# Nanobody design against a mannose-type phosphotransferase IIA component

The starting design is a nanobody that sits across a mostly helical face of its target, the mannose-type IIA component of a phosphotransferase system from Negativicutes. All structures are computed, and each effect on binding is a prediction drawn from how a model rates the interface, not a measurement.

Target: MIGIVITGHGQFATGLSSAVEMIAGKSINVAAVDFGLECSTDELSRQLKQAVNSFENCDKVLFLTDLLGGSPFRCSVLAGSEIAESKVIAGTNLAMALEVVLSRECDNLEQLMEMAITAGKNGVQSYAYVGKCKKHTSTGI

Starting design: QVQLVESGGGLVQVGGSLRLSCVVSGSIGPYYIIGWYRQAPGKRREMVADIGILGNLYYAGSVKGRFTISRDNAKKTSYLQMNNVKPEDTGVYYCRLRGRGDYWGQGTQVTVSS

Predicted structure:
Amino acid sequence: MIGIVITGHGQFATGLSSAVEMIAGKSINVAAVDFGLECSTDELSRQLKQAVNSFENCDKVLFLTDLLGGSPFRCSVLAGSEIAESKVIAGTNLAMALEVVLSRECDNLEQLMEMAITAGKNGVQSYAYVGKCKKHTSTGI
Amino acid sequence: QVQLVESGGGLVQVGGSLRLSCVVSGSIGPYYIIGWYRQAPGKRREMVADIGILGNLYYAGSVKGRFTISRDNAKKTSYLQMNNVKPEDTGVYYCRLRGRGDYWGQGTQVTVSS
């Protein structure tokens, strides 16, 4: 089974996880690890390893991190080096996290990583006003 | 209560085509993954195709280029178009929906014969 670790600066991880829970419900083997203002990189590394060790029946881990090259990303690479199969993604958004959590039973970590990147990229869009003659528009989903 | 009902299974000759349907009933939110899984006798259940929460399409390598997944939101129906079928496509095909819950259909048998 594939475990999911979400980690990032401040409350990136817990904030994102709360939105995932609202939309998709609670999931096992999904952990959120914040890199808070008073958190050292050594403490972050310990919390990441603790999160991975809390997973039940997981031999694979996907790390979803915020900024490329930041401490959450780097510490995830190090934590992943102790796991037989792991991947680390930076640039996580809600669309990525949702697709990952709902798809992780595919049991193929490479495929899950490709799905995550696809969902993340496609989830970044701007509004395009096409074929409407409105001065102001308010749209809900 | 979310329910999934598959139909369209049956006997099909090698190289032929078959279209599976999955009708979704009950209250579902707007964000879910819907797809098709299959299980051959003595084998593990495997993903065949998925439609992601934003409509992205995913296929198992063994069916890519031959199968097409689609959906009609007005009819609350997902389709699996199976073209150029092979003996290894034989199995029970299950519709699956993942969102706030994880739901499976009853399965429909597809048998590919020479």

Numbering is sequential along each chain rather than by an antibody scheme, and residues belong to the nanobody unless marked as the target's. In CDR1, Tyr31 and Ile33 rest on target Ile23 and Leu102, respectively. CDR2 covers target Leu98, Glu99, Met115, Thr118 and Asn122, while CDR3 reaches target Glu21, Met22, Ala24, Leu102 and Glu105. Each variant is built on and compared with the baseline, the best design so far.

1. p.Gly52Lys and p.Gly99Ile add side chains where CDR2 grazes target Glu99 and CDR3 grazes target Ala24 and Leu102. The modelled interface deteriorates sharply, with no reliable pose. Either larger residue may crowd its site or restrict a backbone shape that glycine allows.

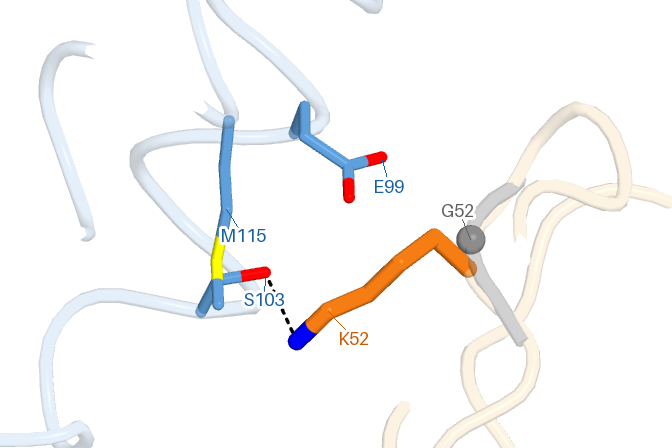
Replacement p.Gly52Lys near target Glu99, Ser103 and Met115, with old side chains gray, new ones orange and target residues blue. Only one of the repeated predictions is pictured each time, with dashes for its possible hydrogen bonds; the discussion ignores those that don't recur across predictions.

2. p.Tyr58Val replaces a CDR2 tyrosine that hydrogen-bonds to target Glu99 and lies against it and target Met115. The modelled interface deteriorates severely, and the nanobody cannot be placed with confidence. Valine probably lacks the reach, broad face and polar tip needed here.

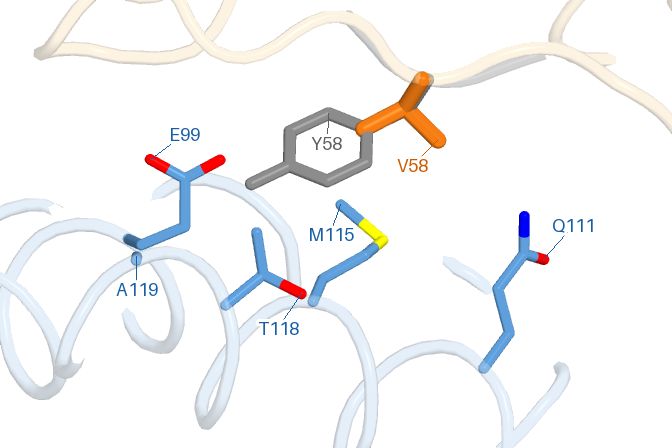
Replacement p.Tyr58Val beside target Glu99 and Met115.

3. p.Arg100Lys and p.Asp102Tyr alter CDR3, where Arg100 touches target Ala24 and hydrogen-bonds to the backbone of target Glu21 and Met22, and Asp102 sits near target Glu105. The modelled interface improves, making this the baseline. Lys100 keeps the bond to target Met22 and rests on target Ile23 and Ala24, while Tyr102 meets target Leu102. Tyr58 also gains a bond to the backbone of target Met115. Relief of repulsion between two acids plausibly helps, though neither replacement is tested alone.

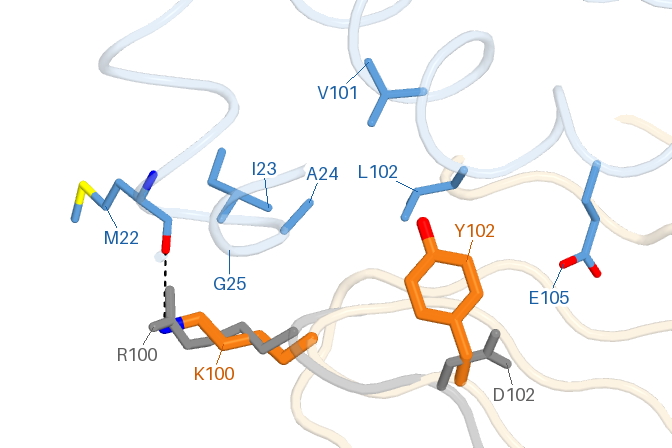
Replacements p.Arg100Lys and p.Asp102Tyr with target Met22, Ile23, Ala24, Leu102 and Glu105.

4. p.Leu54Lys changes a CDR2 residue that skims target Ala95, Ala119, Asn122 and Gly123, and p.Arg96Ala changes the CDR3 salt-bridge partner of target Glu105. A steep deterioration of the modelled interface follows, leaving no dependable pose. Alanine cannot form the salt bridge, and lysine may be poorly suited to a largely nonpolar patch.

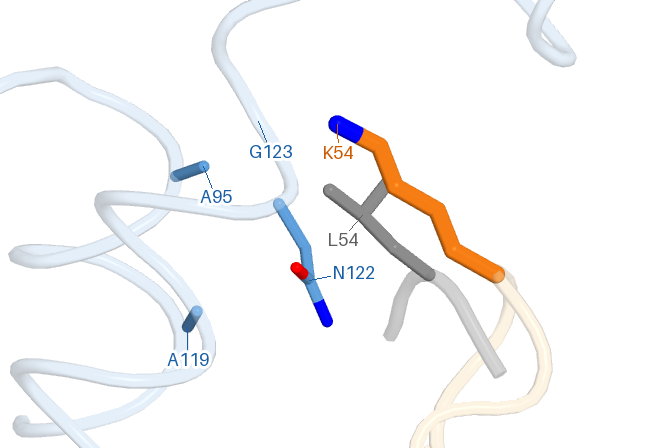
Replacement p.Leu54Lys, overlaid on the baseline pose, near target Ala95, Ala119, Asn122 and Gly123.

5. p.Tyr58Met comes with p.Arg96His. Tyr58 lies on target Glu99, Met115 and Thr118, hydrogen-bonding to the first two, while Arg96 pairs with target Glu105. The modelled interface deteriorates markedly. Met58 keeps the packing without the hydrogen bonds, and His96 offers a hydrogen bond in place of the salt bridge. Weaker polar anchoring at either site could be responsible.

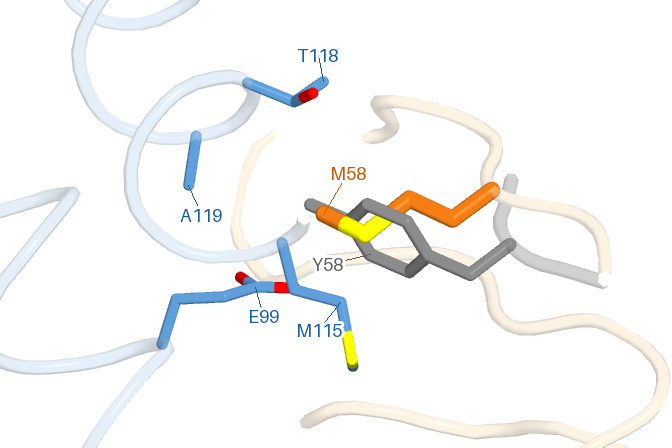
Replacement p.Tyr58Met among target Glu99, Met115 and Thr118.

6. p.Leu54Ala shortens the leucine near target Ala95, and p.Asn56His replaces a CDR2 residue that touches target Thr118 and Asn122, hydrogen-bonding to the latter. Here the modelled interface deteriorates. Ala54 makes no consistent contact, and His56 keeps the bond but no longer packs against target Asn122. Framework Met47 also leaves target Gln111, so thinner packing is a likely cause.

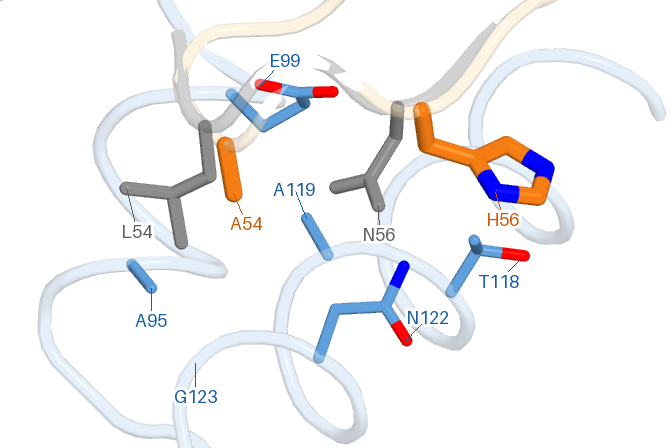
Replacements p.Leu54Ala and p.Asn56His near target Ala95, Thr118 and Asn122.

7. p.Gly99Ser adds a small polar side chain where CDR3 brushes target Ala24 and Leu102. With it the modelled interface improves, and the variant becomes the baseline. Ser99 itself still makes little contact, but Arg96 now packs against target Glu105 and bonds to the backbone of target Leu102, and Arg98 bonds to target Ser27. Serine may act indirectly by settling the loop.

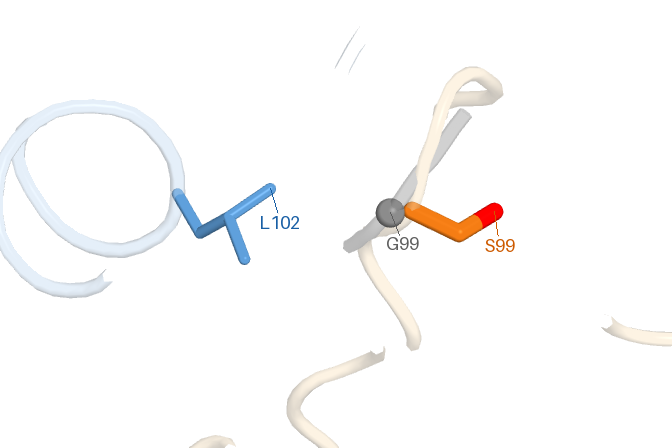
Replacement p.Gly99Ser beside target Leu102.

8. p.Ile33Leu and p.Ile53Asp replace two isoleucines. Ile33 rests on target Leu102 and Ser103, while Ile53 contacts target Leu98 and bonds through its backbone to target Glu99. The modelled interface deteriorates badly, and no convincing pose emerges. An acid between a leucine and a glutamate seems the likelier problem, although the altered branching at position 33 may contribute.

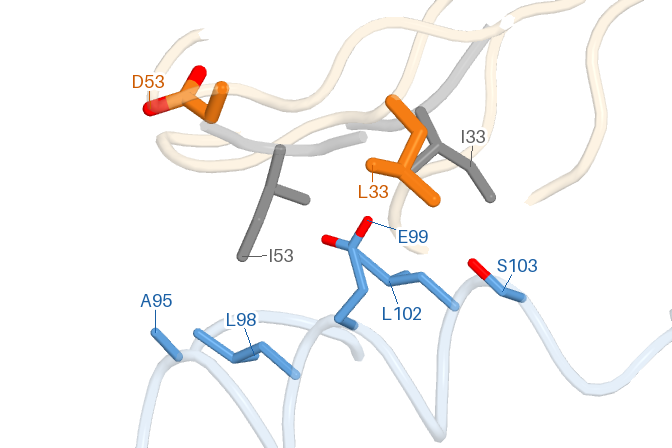
Replacements p.Ile33Leu and p.Ile53Asp with target Leu98, Glu99, Leu102 and Ser103.

9. p.Gly52Leu, p.Asn56Glu, p.Arg98Asn and p.Tyr102Leu are made together. Gly52 hardly reaches target Glu99, and Asn56 touches target Thr118 and bonds to target Asn122. Arg98 bonds to target Ala24 and Ser27 and lies on target Leu102, while Tyr102 now rests on target Glu105. The modelled interface improves, and all four enter the baseline.

Leu52 packs against target Glu99, Met115 and Thr118, and Tyr58 leaves target Glu99 and bonds to target Glu114. Glu56 keeps its packing but loses the hydrogen bond. Asn98 touches target Leu102 and bonds to its backbone, while the nanobody's Leu102 makes little contact. Filling the space at position 52 may outweigh the lost bonds and the new proximity of Asp50 to target Glu99, but the credit cannot be divided.

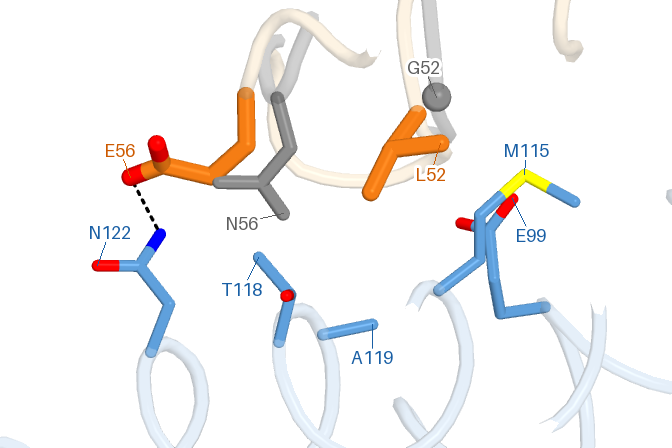
Replacements p.Gly52Leu and p.Asn56Glu against target Glu99, Met115, Thr118 and Asn122.

10. p.Tyr31Gly, p.Ile33Asn, p.Tyr58Lys and p.Ser99Leu span all three CDRs. Tyr31 covers target Ile23, Ile33 covers target Leu102 and Ser103, Tyr58 lies on target Gln111, Glu114 and Met115, and Ser99 grazes target Ala24 and Leu102. The modelled interface deteriorates drastically, without a trustworthy pose. Losing several nonpolar contacts at once probably matters, as may the extra bulk at position 99.

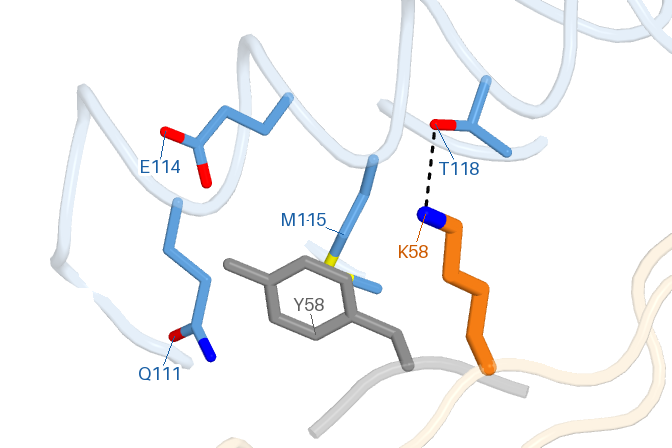
Replacement p.Tyr58Lys near target Gln111, Glu114 and Met115.

11. p.Leu102Pro changes a CDR3 residue in faint contact with target Glu105. The modelled interface is essentially unchanged, so the baseline keeps leucine. Proline touches the same residue just as lightly, suggesting that this position contributes little packing.

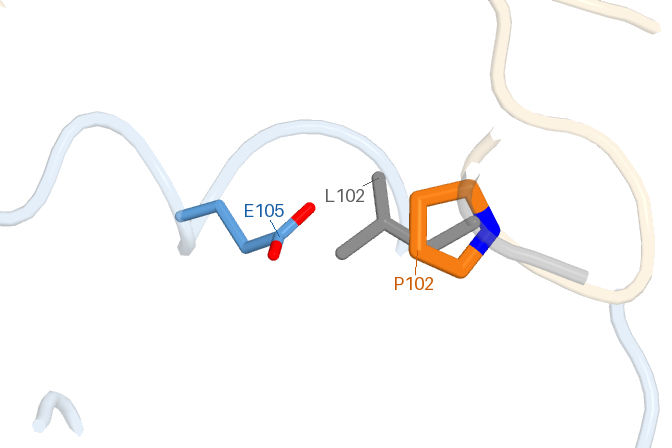
Replacement p.Leu102Pro beside target Glu105.

12. p.Tyr58Lys and p.Asn98Ile replace the residues that hydrogen-bond to target Glu114 and to the backbone of target Leu102, respectively. The result is a heavy deterioration of the modelled interface, with the pose left uncertain. Lysine could pair with the glutamate but probably cannot stand in for the ring, and isoleucine's side chain cannot hydrogen-bond.

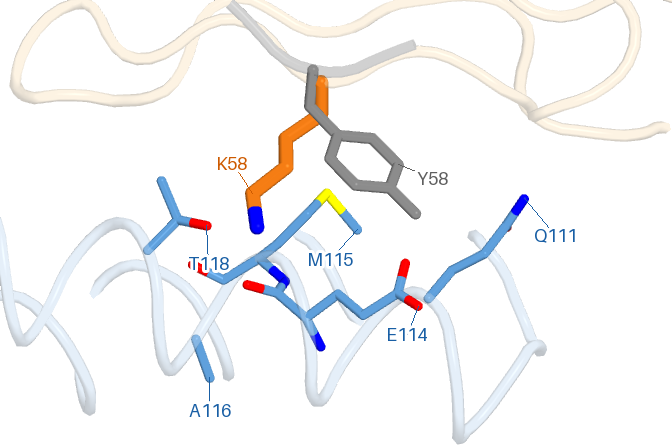
Replacement p.Tyr58Lys, overlaid on the baseline pose, with target Gln111, Glu114 and Met115.

13. p.Glu56Gln neutralizes the residue on target Thr118 and Asn122, while p.Tyr58Leu replaces the ring on target Gln111, Glu114 and Met115. The modelled interface deteriorates greatly. Gln56 keeps both contacts, whereas Leu58 loses target Gln111 and the bond to target Glu114. Framework Tyr37 also loses its bond to the backbone of target Cys106. The contacts point to position 58, though the pair is not separated.

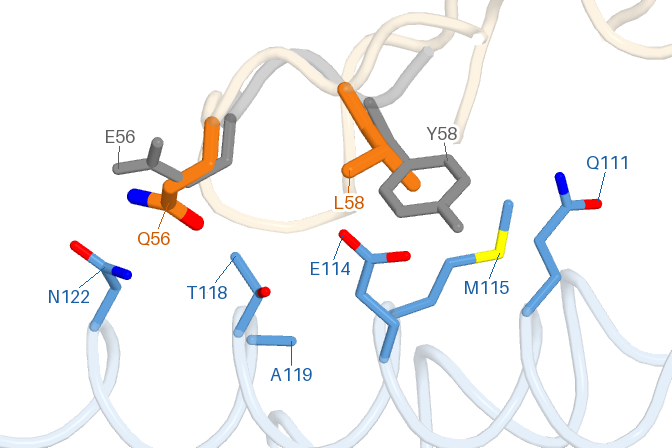
Replacements p.Glu56Gln and p.Tyr58Leu along target Gln111, Glu114, Met115, Thr118 and Asn122.

14. p.Leu52Tyr enlarges the side chain lodged among target Glu99, Met115 and Thr118. The modelled interface deteriorates strongly, and no pose is well supported. A rigid aromatic ring is probably too large for this space.

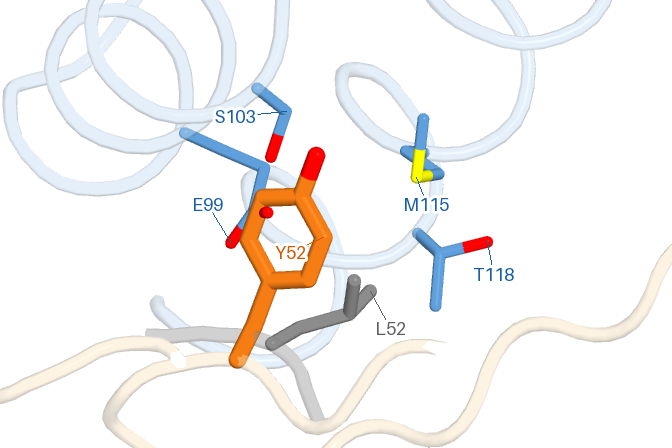
Replacement p.Leu52Tyr, overlaid on the baseline pose, among target Glu99, Met115 and Thr118.

15. p.Leu52Gln and p.Leu54Gln put amides in place of the leucines on target Glu99, Met115 and Thr118 and on target Ala95. A large deterioration of the modelled interface leaves the placement unresolved. Glutamine is close to leucine in size, so the cost may lie in burying a polar group at either site.

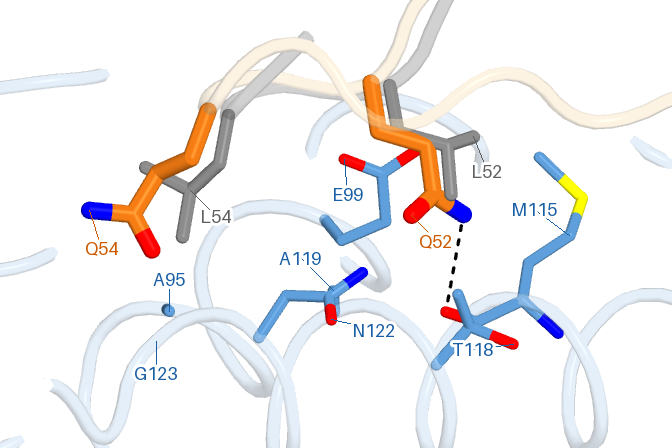
Replacements p.Leu52Gln and p.Leu54Gln near target Ala95, Glu99, Met115 and Thr118.

16. p.Tyr58Arg puts a positive charge where tyrosine bonds to target Glu114 and rests on target Gln111 and Met115. The modelled interface deteriorates substantially. The pose shifts, Arg58 keeps only target Met115, and framework Tyr37 and Met47 lose their contacts, although Ile53 gains target Ala95 and Leu98. No salt bridge appears, suggesting that tyrosine's shape and hydroxyl count for more than an opposite charge.

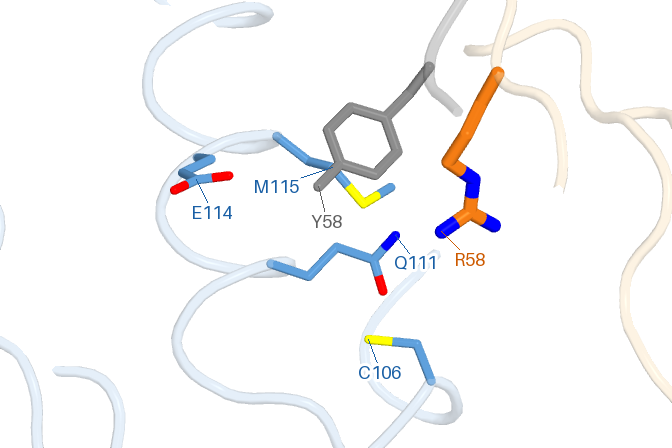
Replacement p.Tyr58Arg with target Cys106, Gln111, Glu114 and Met115.

Variant 9 is the best overall, with a confidently modelled interface that is greatly improved over the start. It carries p.Gly52Leu, p.Asn56Glu, p.Arg98Asn, p.Gly99Ser, p.Arg100Lys and p.Asp102Leu.

Final design: QVQLVESGGGLVQVGGSLRLSCVVSGSIGPYYIIGWYRQAPGKRREMVADILILGELYYAGSVKGRFTISRDNAKKTSYLQMNNVKPEDTGVYYCRLNSKGLYWGQGTQVTVSS

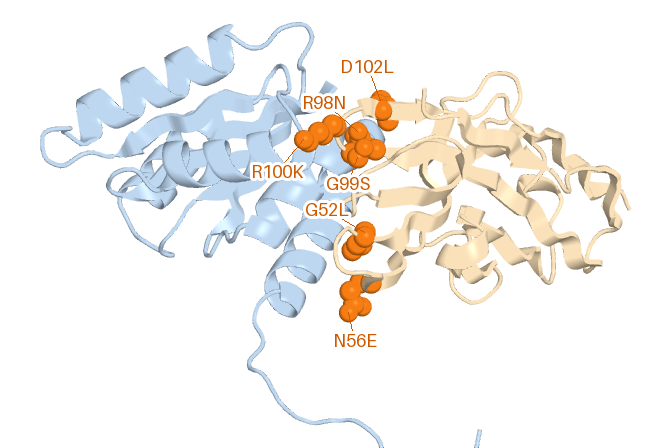
The final complex, with the target pale blue, the nanobody pale orange and side chains that differ from the start as orange spheres.

For this target, the predictions favor a largely nonpolar CDR2 held by tyrosine at position 58, since every variant that replaces it fares much worse. They favor leucine at 52 against target Glu99, Met115 and Thr118, with Ile53 and Leu54 alongside. In CDR3 they favor a small serine at 99 and, on evidence from combined replacements, arginine at 96 for target Glu105 and a hydrogen-bond donor at 98 for the backbone of target Leu102. Tyr31, Ile33 and Lys100 cover the nonpolar patch around target Ile23, Ala24 and Leu102, while framework Tyr37 and Met47 reach target Cys106 and Met115. The predictions argue against an aromatic ring at 52 and, less directly, against polar or charged side chains at 52 to 54, bulk at 99 and an acid at 102.